Designing a nanobody against a Chromatiaceae acyltransferase

The target is an acyltransferase from Chromatiaceae, possibly a single domain of it. The site is a mostly helical surface with neighbouring strands, where small nonpolar side chains lie among polar and charged ones.

Target sequence: MISAHIRPQPLETRTSIRDAGIALATQARRELLIFGPHLEPDLYDQPPLLEAIRRLALERPDLPVRILLNETRNALQQGPRLVELARRLTSRIAIRRSGEDDRTRIDAFLVVDTQGYVQRQRADGQRARTAAADAPEARRLRETFMQMWARSDNDSEIERLYL

Starting nanobody sequence: QVQLVESGGGLVQAGGSLRLSCAASGFTVSNYFMAWYRQAPGKEREWVAAIYNDGGITKYADSVKGRFTISRDNAKNTVYLQMNSLKPEDTAVYYCYVFPEGQYWGQGTQVTVSA

Structure prediction before any mutation:
């Protein structure tokens, strides 16, 4: 594919962040991990992203889509179709609230296949970095995500919204 | 090197049709998610249509569903946007988009729909 320069590309707008996340999710083959302050509708309530998530979830058996949010209270309002899809595919898509110690984080990131990512140092900002294939950094982000995921434990707030 | 060149824009009366083309080089269009976006004056760039790398599945924004069709011609390495039943609200610069190793945009092509 690319012989040359696997360097993170800077992004300067939320619309570029949104679009990069959609593209990476659409091209994902194994897993998609999303960490952020809440289910940010301007980034993630997007038809092509929902289709990418659905495709990945149907193609992979071992929870390929994990979404970790510092706040989940408004998730149904922010992304009703994504929440509904997760409810229908509970073995494939999980949405959890981050653990108490992790909720002070102000960053956000999306990681696919331990290869590509969109990373924001400030979730409320417009700046980010993206790469399609940067395995060392993607692995670091994935490890951070999985540690937070393990600390999030069995938060069932999303299940209560369904019941 | 990745390059996208849009063409086919112009002035058209409401109810008319246009076909936009996005000629790609530096990658194979069938291997990637590709999309059309548009930007009207004073507005943020918005997604319009996408064609997926796997299976060629297509998706559309609600505002264009039923009127616009995205397609590709792999032999010409080109993605198209067929725009029918055009409305003044469709007036915008239309951009082609791909993300091979990073995010790339074409230069844009102007579509102007007069009442």

All structures and binding outcomes here are computed, not measured. Residues are numbered sequentially along each chain rather than by an antibody scheme. Every edit is in the binder, whose three binding loops are CDR1, CDR2 and CDR3.

Q: In CDR3, Phe99 rests on target Ala20, Ala23, Leu24, Thr130 and Ala132, and its backbone hydrogen-bonds to target Gln27. Gly102 grazes target Gln9. How does the affinity of mutant F99I/G102H compare with the starting design's?

A: Predicted affinity is far lower, and no reliable pose emerges. Isoleucine may cover the nonpolar patch poorly, or histidine may crowd position 102.

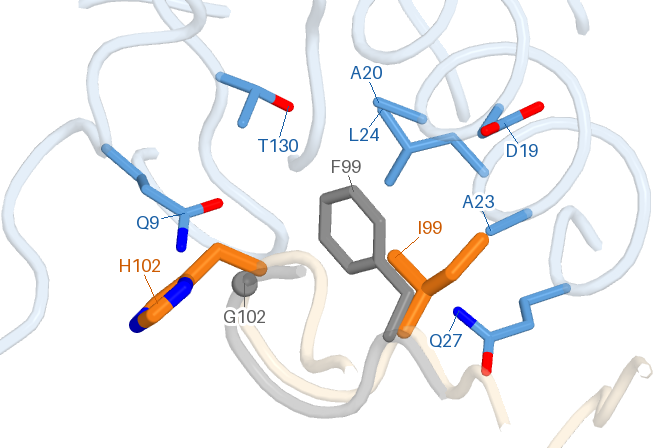
F99I/G102H on the earlier pose, with old side chains gray, new ones orange and target residues, including Gln9, Ala23 and Leu24, blue. Throughout, dashed lines are the polar contacts of just the one model drawn; the discussion ignores those that don't recur across predictions.

Q: Phe33 in CDR1 lies against target Ile22, Ala23 and Thr26. Asp54 in CDR2 forms a salt bridge with target Arg55 but sits near target Glu59. How does binding shift, if at all, with F33I/D54S?

A: Predicted binding shifts sharply downward, with no dependable pose. Losing the ring, the salt bridge or both could be responsible.

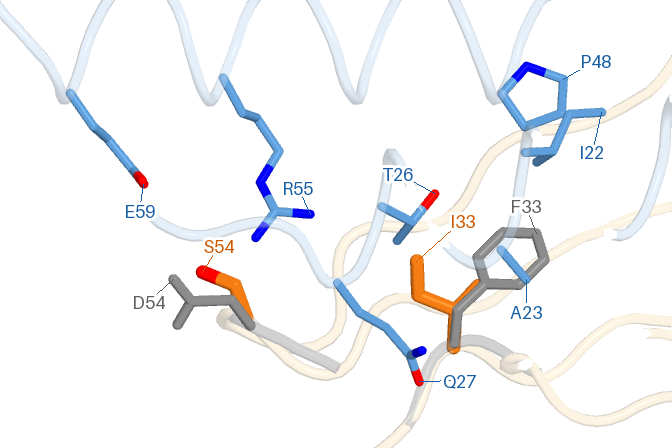
F33I/D54S on the earlier pose, near target Ile22, Thr26 and Arg55.

Q: Binder Tyr32 brushes target Gln27, binder Phe99 covers the nonpolar patch, and its neighbour Pro100 brushes target Ala132. Does Y32T/F99L/P100K reduce the binder's hold?

A: Yes, the predicted hold is much reduced, and the binder cannot be placed confidently. Poorer coverage of the patch is one possible cause, and a looser CDR3 without proline is another.

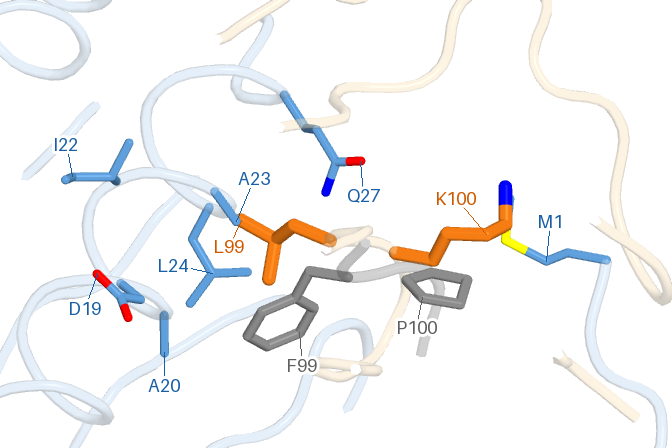
F99L/P100K on the earlier pose, near target Ala20, Ala23 and Leu24.

Q: Tyr52 in CDR2 contacts target Thr26 and Glu51 and hydrogen-bonds to the backbone of target Pro48. Binder Tyr32 and Phe99 sit as before. How does affinity compare after Y32F/Y52I/F99L?

A: It is predicted to be far lower, again without a reliable pose. Phe99 is a recurring suspect, though the other edits may contribute. The starting design remains the best design so far.

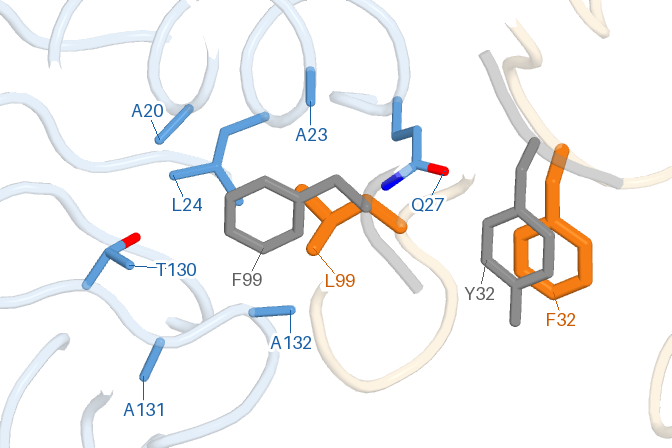
Y32F/F99L with target Ala23, Leu24 and Gln27.

Q: Binder Phe33 contacts target Ile22, Ala23 and Thr26. In CDR2, Asn53 skims target Thr26, Gln27 and Arg29, while Gly55 has no steady partner. How does binding shift with F33Y/N53R/G55D?

A: Predicted binding shifts upward, and these edits carry forward. In an altered pose, Tyr33 meets target Ala23 and Gln27, Arg53 grazes that glutamine, and Asp55 forms a salt bridge with target Arg29. The bridge from binder Asp54 to target Arg55 disappears, as does the nearby repulsion. The new charge pair plausibly helps, but its effect is not isolated.

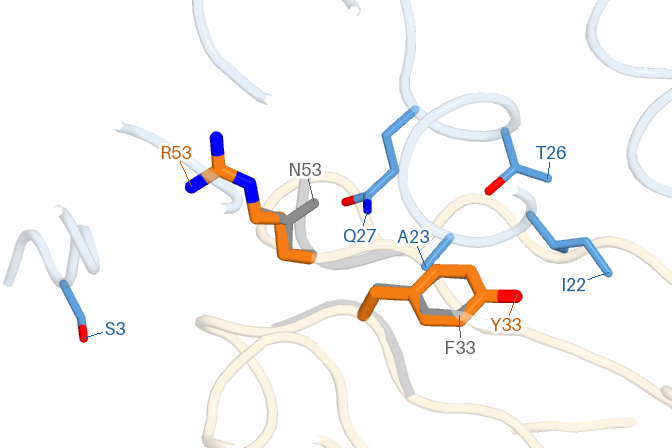
F33Y/N53R near target Ala23, Thr26 and Gln27, with the old binder laid onto the new pose.

Q: Thr28 in CDR1 makes no lasting contact, and binder Gly102 grazes target Gln9. Does T28K/G102V weaken the hold relative to the best design so far?

A: Yes, the predicted hold is far weaker, with no trustworthy pose. Branched valine may not fit where glycine does, although the lysine cannot be ruled out.

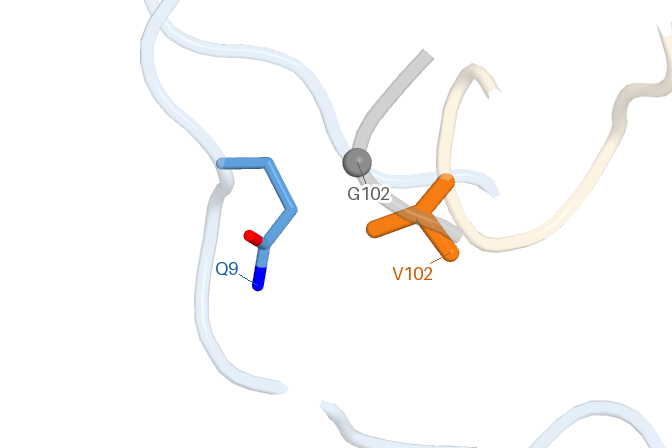
G102V with target Gln9.

Q: Binder Tyr33 sits against target Ala23 and Gln27, while Glu101 in CDR3 just reaches target His5. How does the affinity of Y33Q/E101T compare?

A: Computed affinity is much lower, and the pose is uncertain. Both mutants that remove the ring at position 33 fare badly, suggesting that its broad packing surface matters.

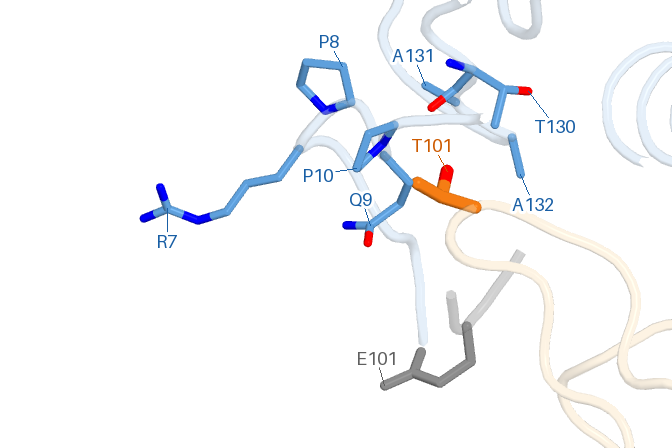
E101T on the earlier pose, near target Gln9, Pro10 and Ala132.

Q: Asn31 in CDR1 has no steady partner, and binder Gly102 lightly touches target Gln9. Which way, if any, does N31S/G102A move binding?

A: Predicted binding moves sharply upward, and both edits are kept. Ser31 makes no steady contact, and Ala102 only brushes target Ser16, so contacts do not explain the gain. Alanine might steady CDR3 without the bulk of valine or histidine.

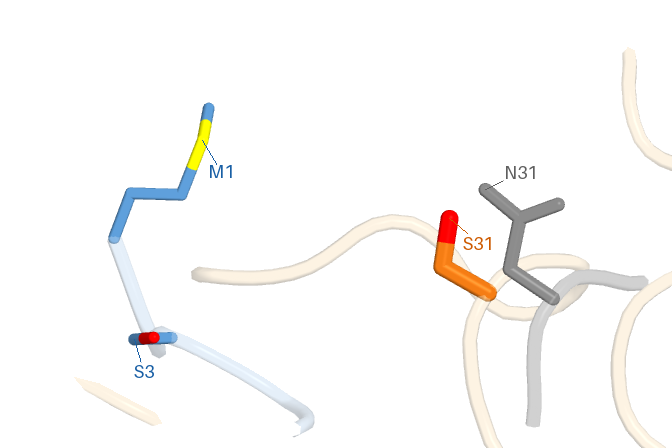
N31S with target Met1 and Ser3.

Q: Binder Tyr52 now lies against target Thr26 and Gln27, hydrogen-bonding to the threonine's backbone. Binder Asp55 pairs with target Arg29. Does Y52G/D55S loosen the hold?

A: Yes, the modelled hold loosens greatly. Neither new residue keeps a steady contact, and the pose moves. Removing packing and a salt bridge together probably leaves CDR2 poorly anchored.

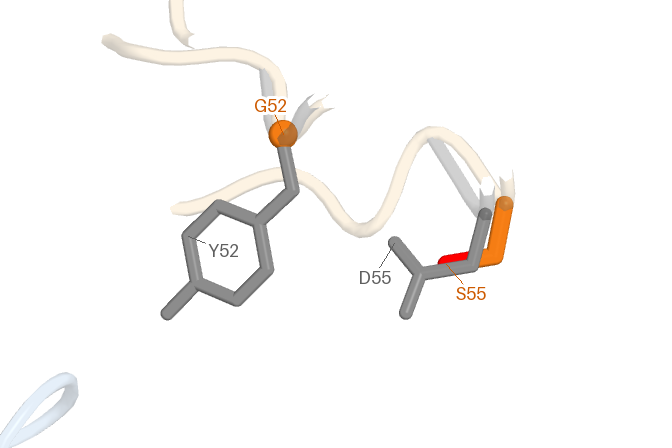
Y52G/D55S, with the old binder laid onto the new pose.

Q: Ile57 in CDR2 skims target Arg29. In CDR3, Tyr97 rests on target Asp19, and Pro100 on target Ala4 and Gln9. What happens to affinity with I57T/Y97H/P100V?

A: Predicted affinity falls steeply. The pose changes, and Thr57 hydrogen-bonds to target Arg55, but His97 only grazes target Asp19 and Ala23, and Val100 just reaches target Ala132. Lost CDR3 packing seems to outweigh the new bond.

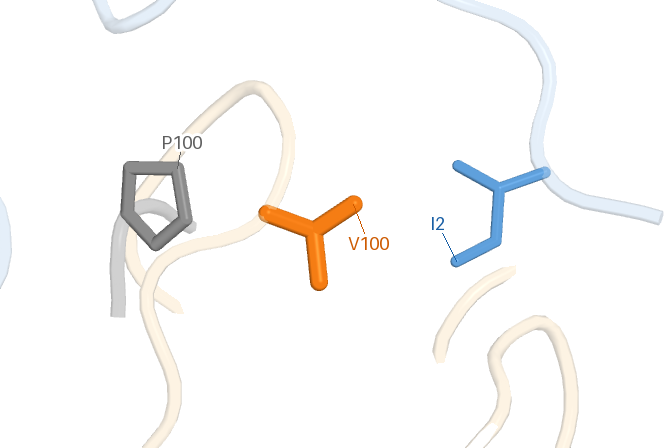
P100V near target Ile2, with the old binder laid onto the new pose.

Q: Ser30 in CDR1 has no steady contact, while binder Tyr52 engages target Thr26 and Gln27. How does binding shift, if at all, with S30R/Y52L?

A: Predicted binding rises, making this the best design so far. Arg30 finds no steady partner and Leu52 only skims the tyrosine's former partners, while binder Tyr33 gains packing against target Thr26. Leucine may let that ring settle better, but the contacts give no clear explanation.

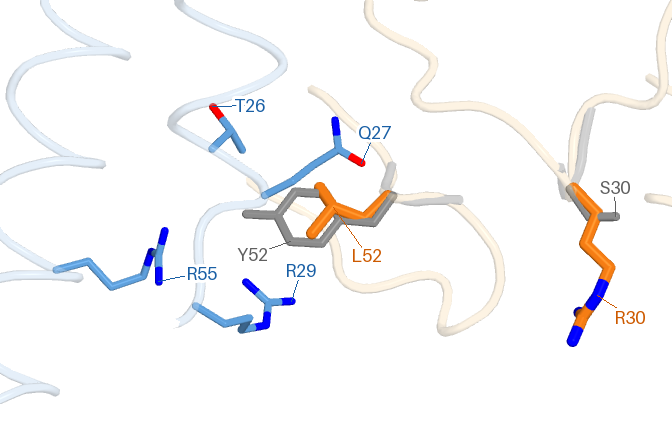
S30R/Y52L with target Thr26, Gln27 and Arg29.

Q: Binder Arg53 now hydrogen-bonds to target His5, and binder Pro100 rests on target Gln9. Does R53Q/P100I reduce the hold?

A: Yes, the predicted reduction is large. In a shifted pose, Gln53 lies against target Thr26 and bonds to its backbone, while Ile100 merely brushes target Ala132. Binder Ser31 and Tyr32 both lose target His5, suggesting that the replaced residues help position CDR1 too.

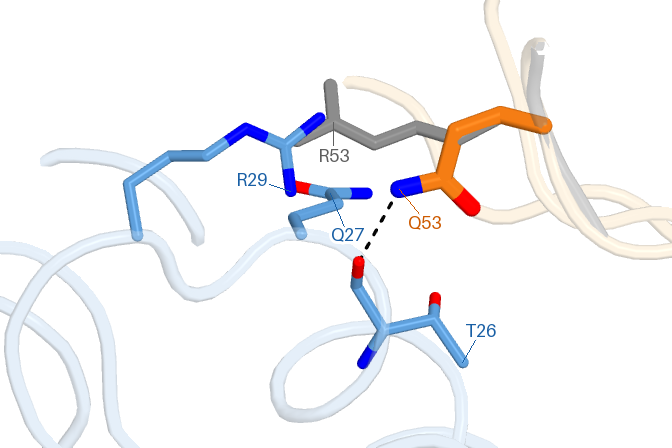
R53Q near target Thr26, Gln27 and Arg29, with the old binder laid onto the new pose.

Q: The backbone of binder Ser31 hydrogen-bonds to target His5, and binder Phe99 spans the nonpolar patch. How does the affinity of S31G/F99L compare?

A: It is predicted to be far lower. Gly31 loses its contact, and Leu99 packs against only target Ala23 and Leu24. Binder Tyr37 also loses its hydrogen bond to target Asp19. Leucine appears too small to span the patch, though a more flexible CDR1 could contribute.

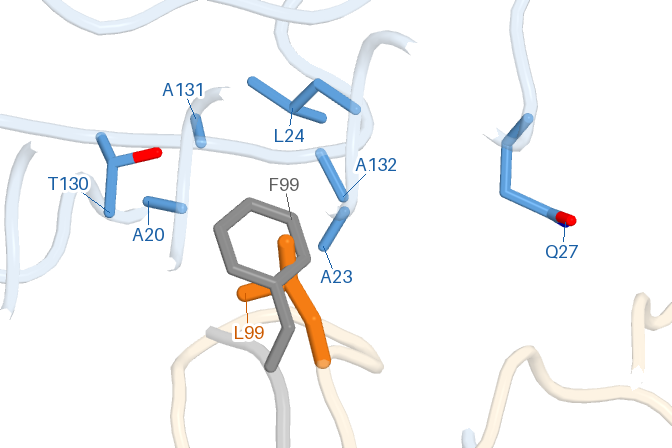
F99L with target Ala20, Ala23, Leu24, Thr130 and Ala132.

Q: Binder Tyr33 contacts target Ala23, Thr26 and Gln27, and binder Leu52 skims the last two. Glu101 in CDR3 grazes target Gln9. How does binding shift with Y33F/L52F/E101V?

A: Computed binding drops sharply. Phe33 keeps the same partners, Phe52 packs against target Thr26, Gln27 and Arg29, and Val101 has no steady contact. Binder Tyr37 loses its bond to target Asp19, and binder Asp62 nears the like-charged target Glu51. These indirect costs may outweigh the added packing, but the cause is unclear.

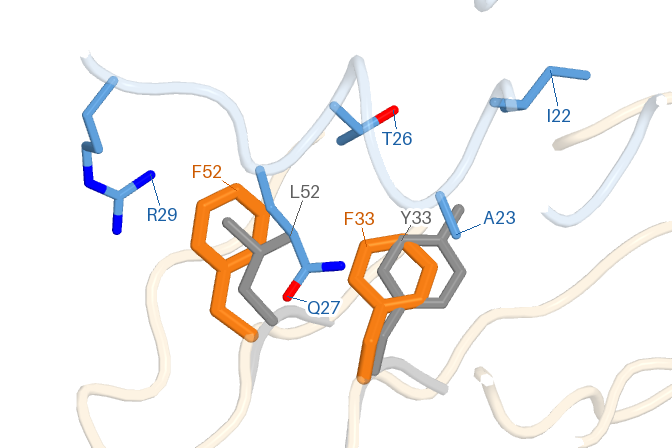
Y33F/L52F with target Ala23, Thr26, Gln27 and Arg29.

Q: In CDR2, Arg53 bonds to target His5, and Lys59 sits near the like-charged target Arg55. Does R53L/K59E weaken the hold?

A: Yes, the expected hold is far weaker. Leu53 only brushes target Gln27, and Glu59 skims target Thr26, Glu51 and Arg55 without forming a salt bridge. Losing the histidine bond may be costly, and the acidic target Glu51 may offset any benefit of reversing the charge.

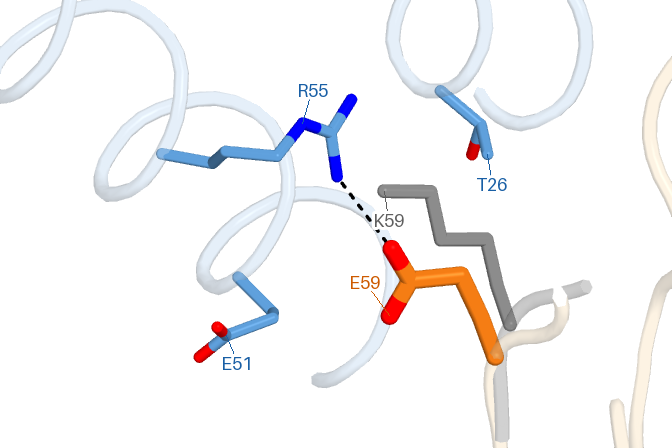
K59E with target Thr26, Glu51 and Arg55.

Q: Binder Tyr32 rests on target His5, binder Asp55 pairs with target Arg29, and binder Phe99 covers the nonpolar patch. How does affinity compare after Y32F/D55E/F99D?

A: Predicted affinity is much lower, with no reliable pose. Burying a charge against the nonpolar patch is the likeliest problem, although the two milder edits are not tested separately.

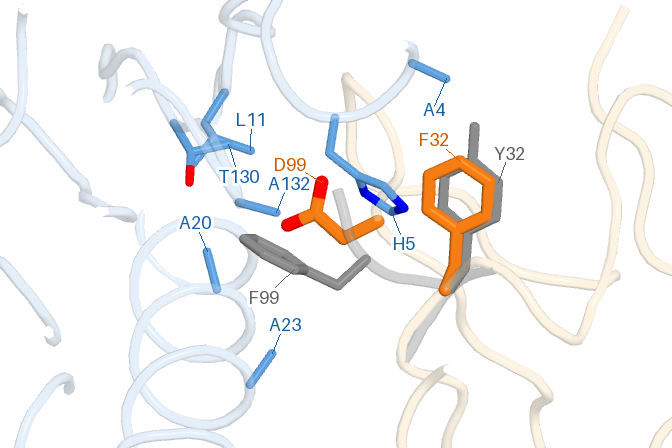
Y32F/F99D on the earlier pose, near target His5, Ala20, Ala23 and Thr130.

The best design overall carries S30R/N31S/F33Y/Y52L/N53R/G55D/G102A. It is predicted to bind far better than the starting design, and its interface is modelled with confidence.

Final sequence: QVQLVESGGGLVQAGGSLRLSCAASGFTVRSYYMAWYRQAPGKEREWVAAILRDDGITKYADSVKGRFTISRDNAKNTVYLQMNSLKPEDTAVYYCYVFPEAQYWGQGTQVTVSA

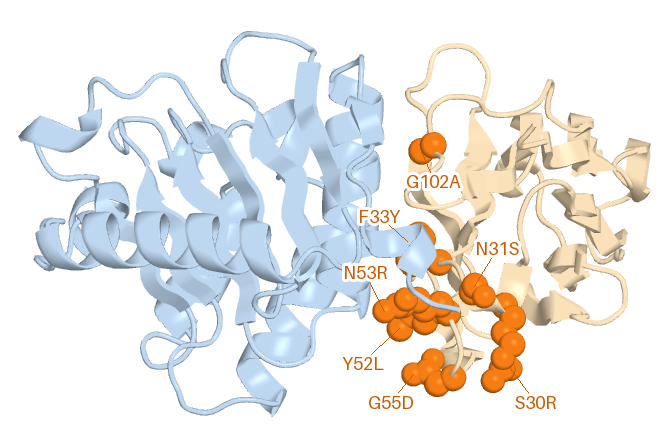
The final complex, with the target pale blue, the binder pale orange and side chains that differ from the start as orange spheres.

Because every mutant combines edits, the preferences at single positions are inferences. The predictions favor an aromatic core: binder Phe99 across target Ala20, Ala23, Leu24, Thr130 and Ala132, and binder Tyr33 against target Ala23, Thr26 and Gln27. Around it they favor matched polar groups. Target Asp19 takes hydrogen bonds from binder Tyr37 and Tyr97 and a salt bridge from binder Arg45. Target His5 meets binder Ser31, Tyr32 and Arg53, and target Arg29 pairs with binder Asp55.

Elsewhere in the binder, the predictions favor proline at 100, a small alanine at 102 and leucine at 52. They disfavor mutants that put an aliphatic or charged residue at 99, remove the ring at 33, add bulk beyond alanine at 102, or give up the polar contacts with target His5, Asp19 and Arg29.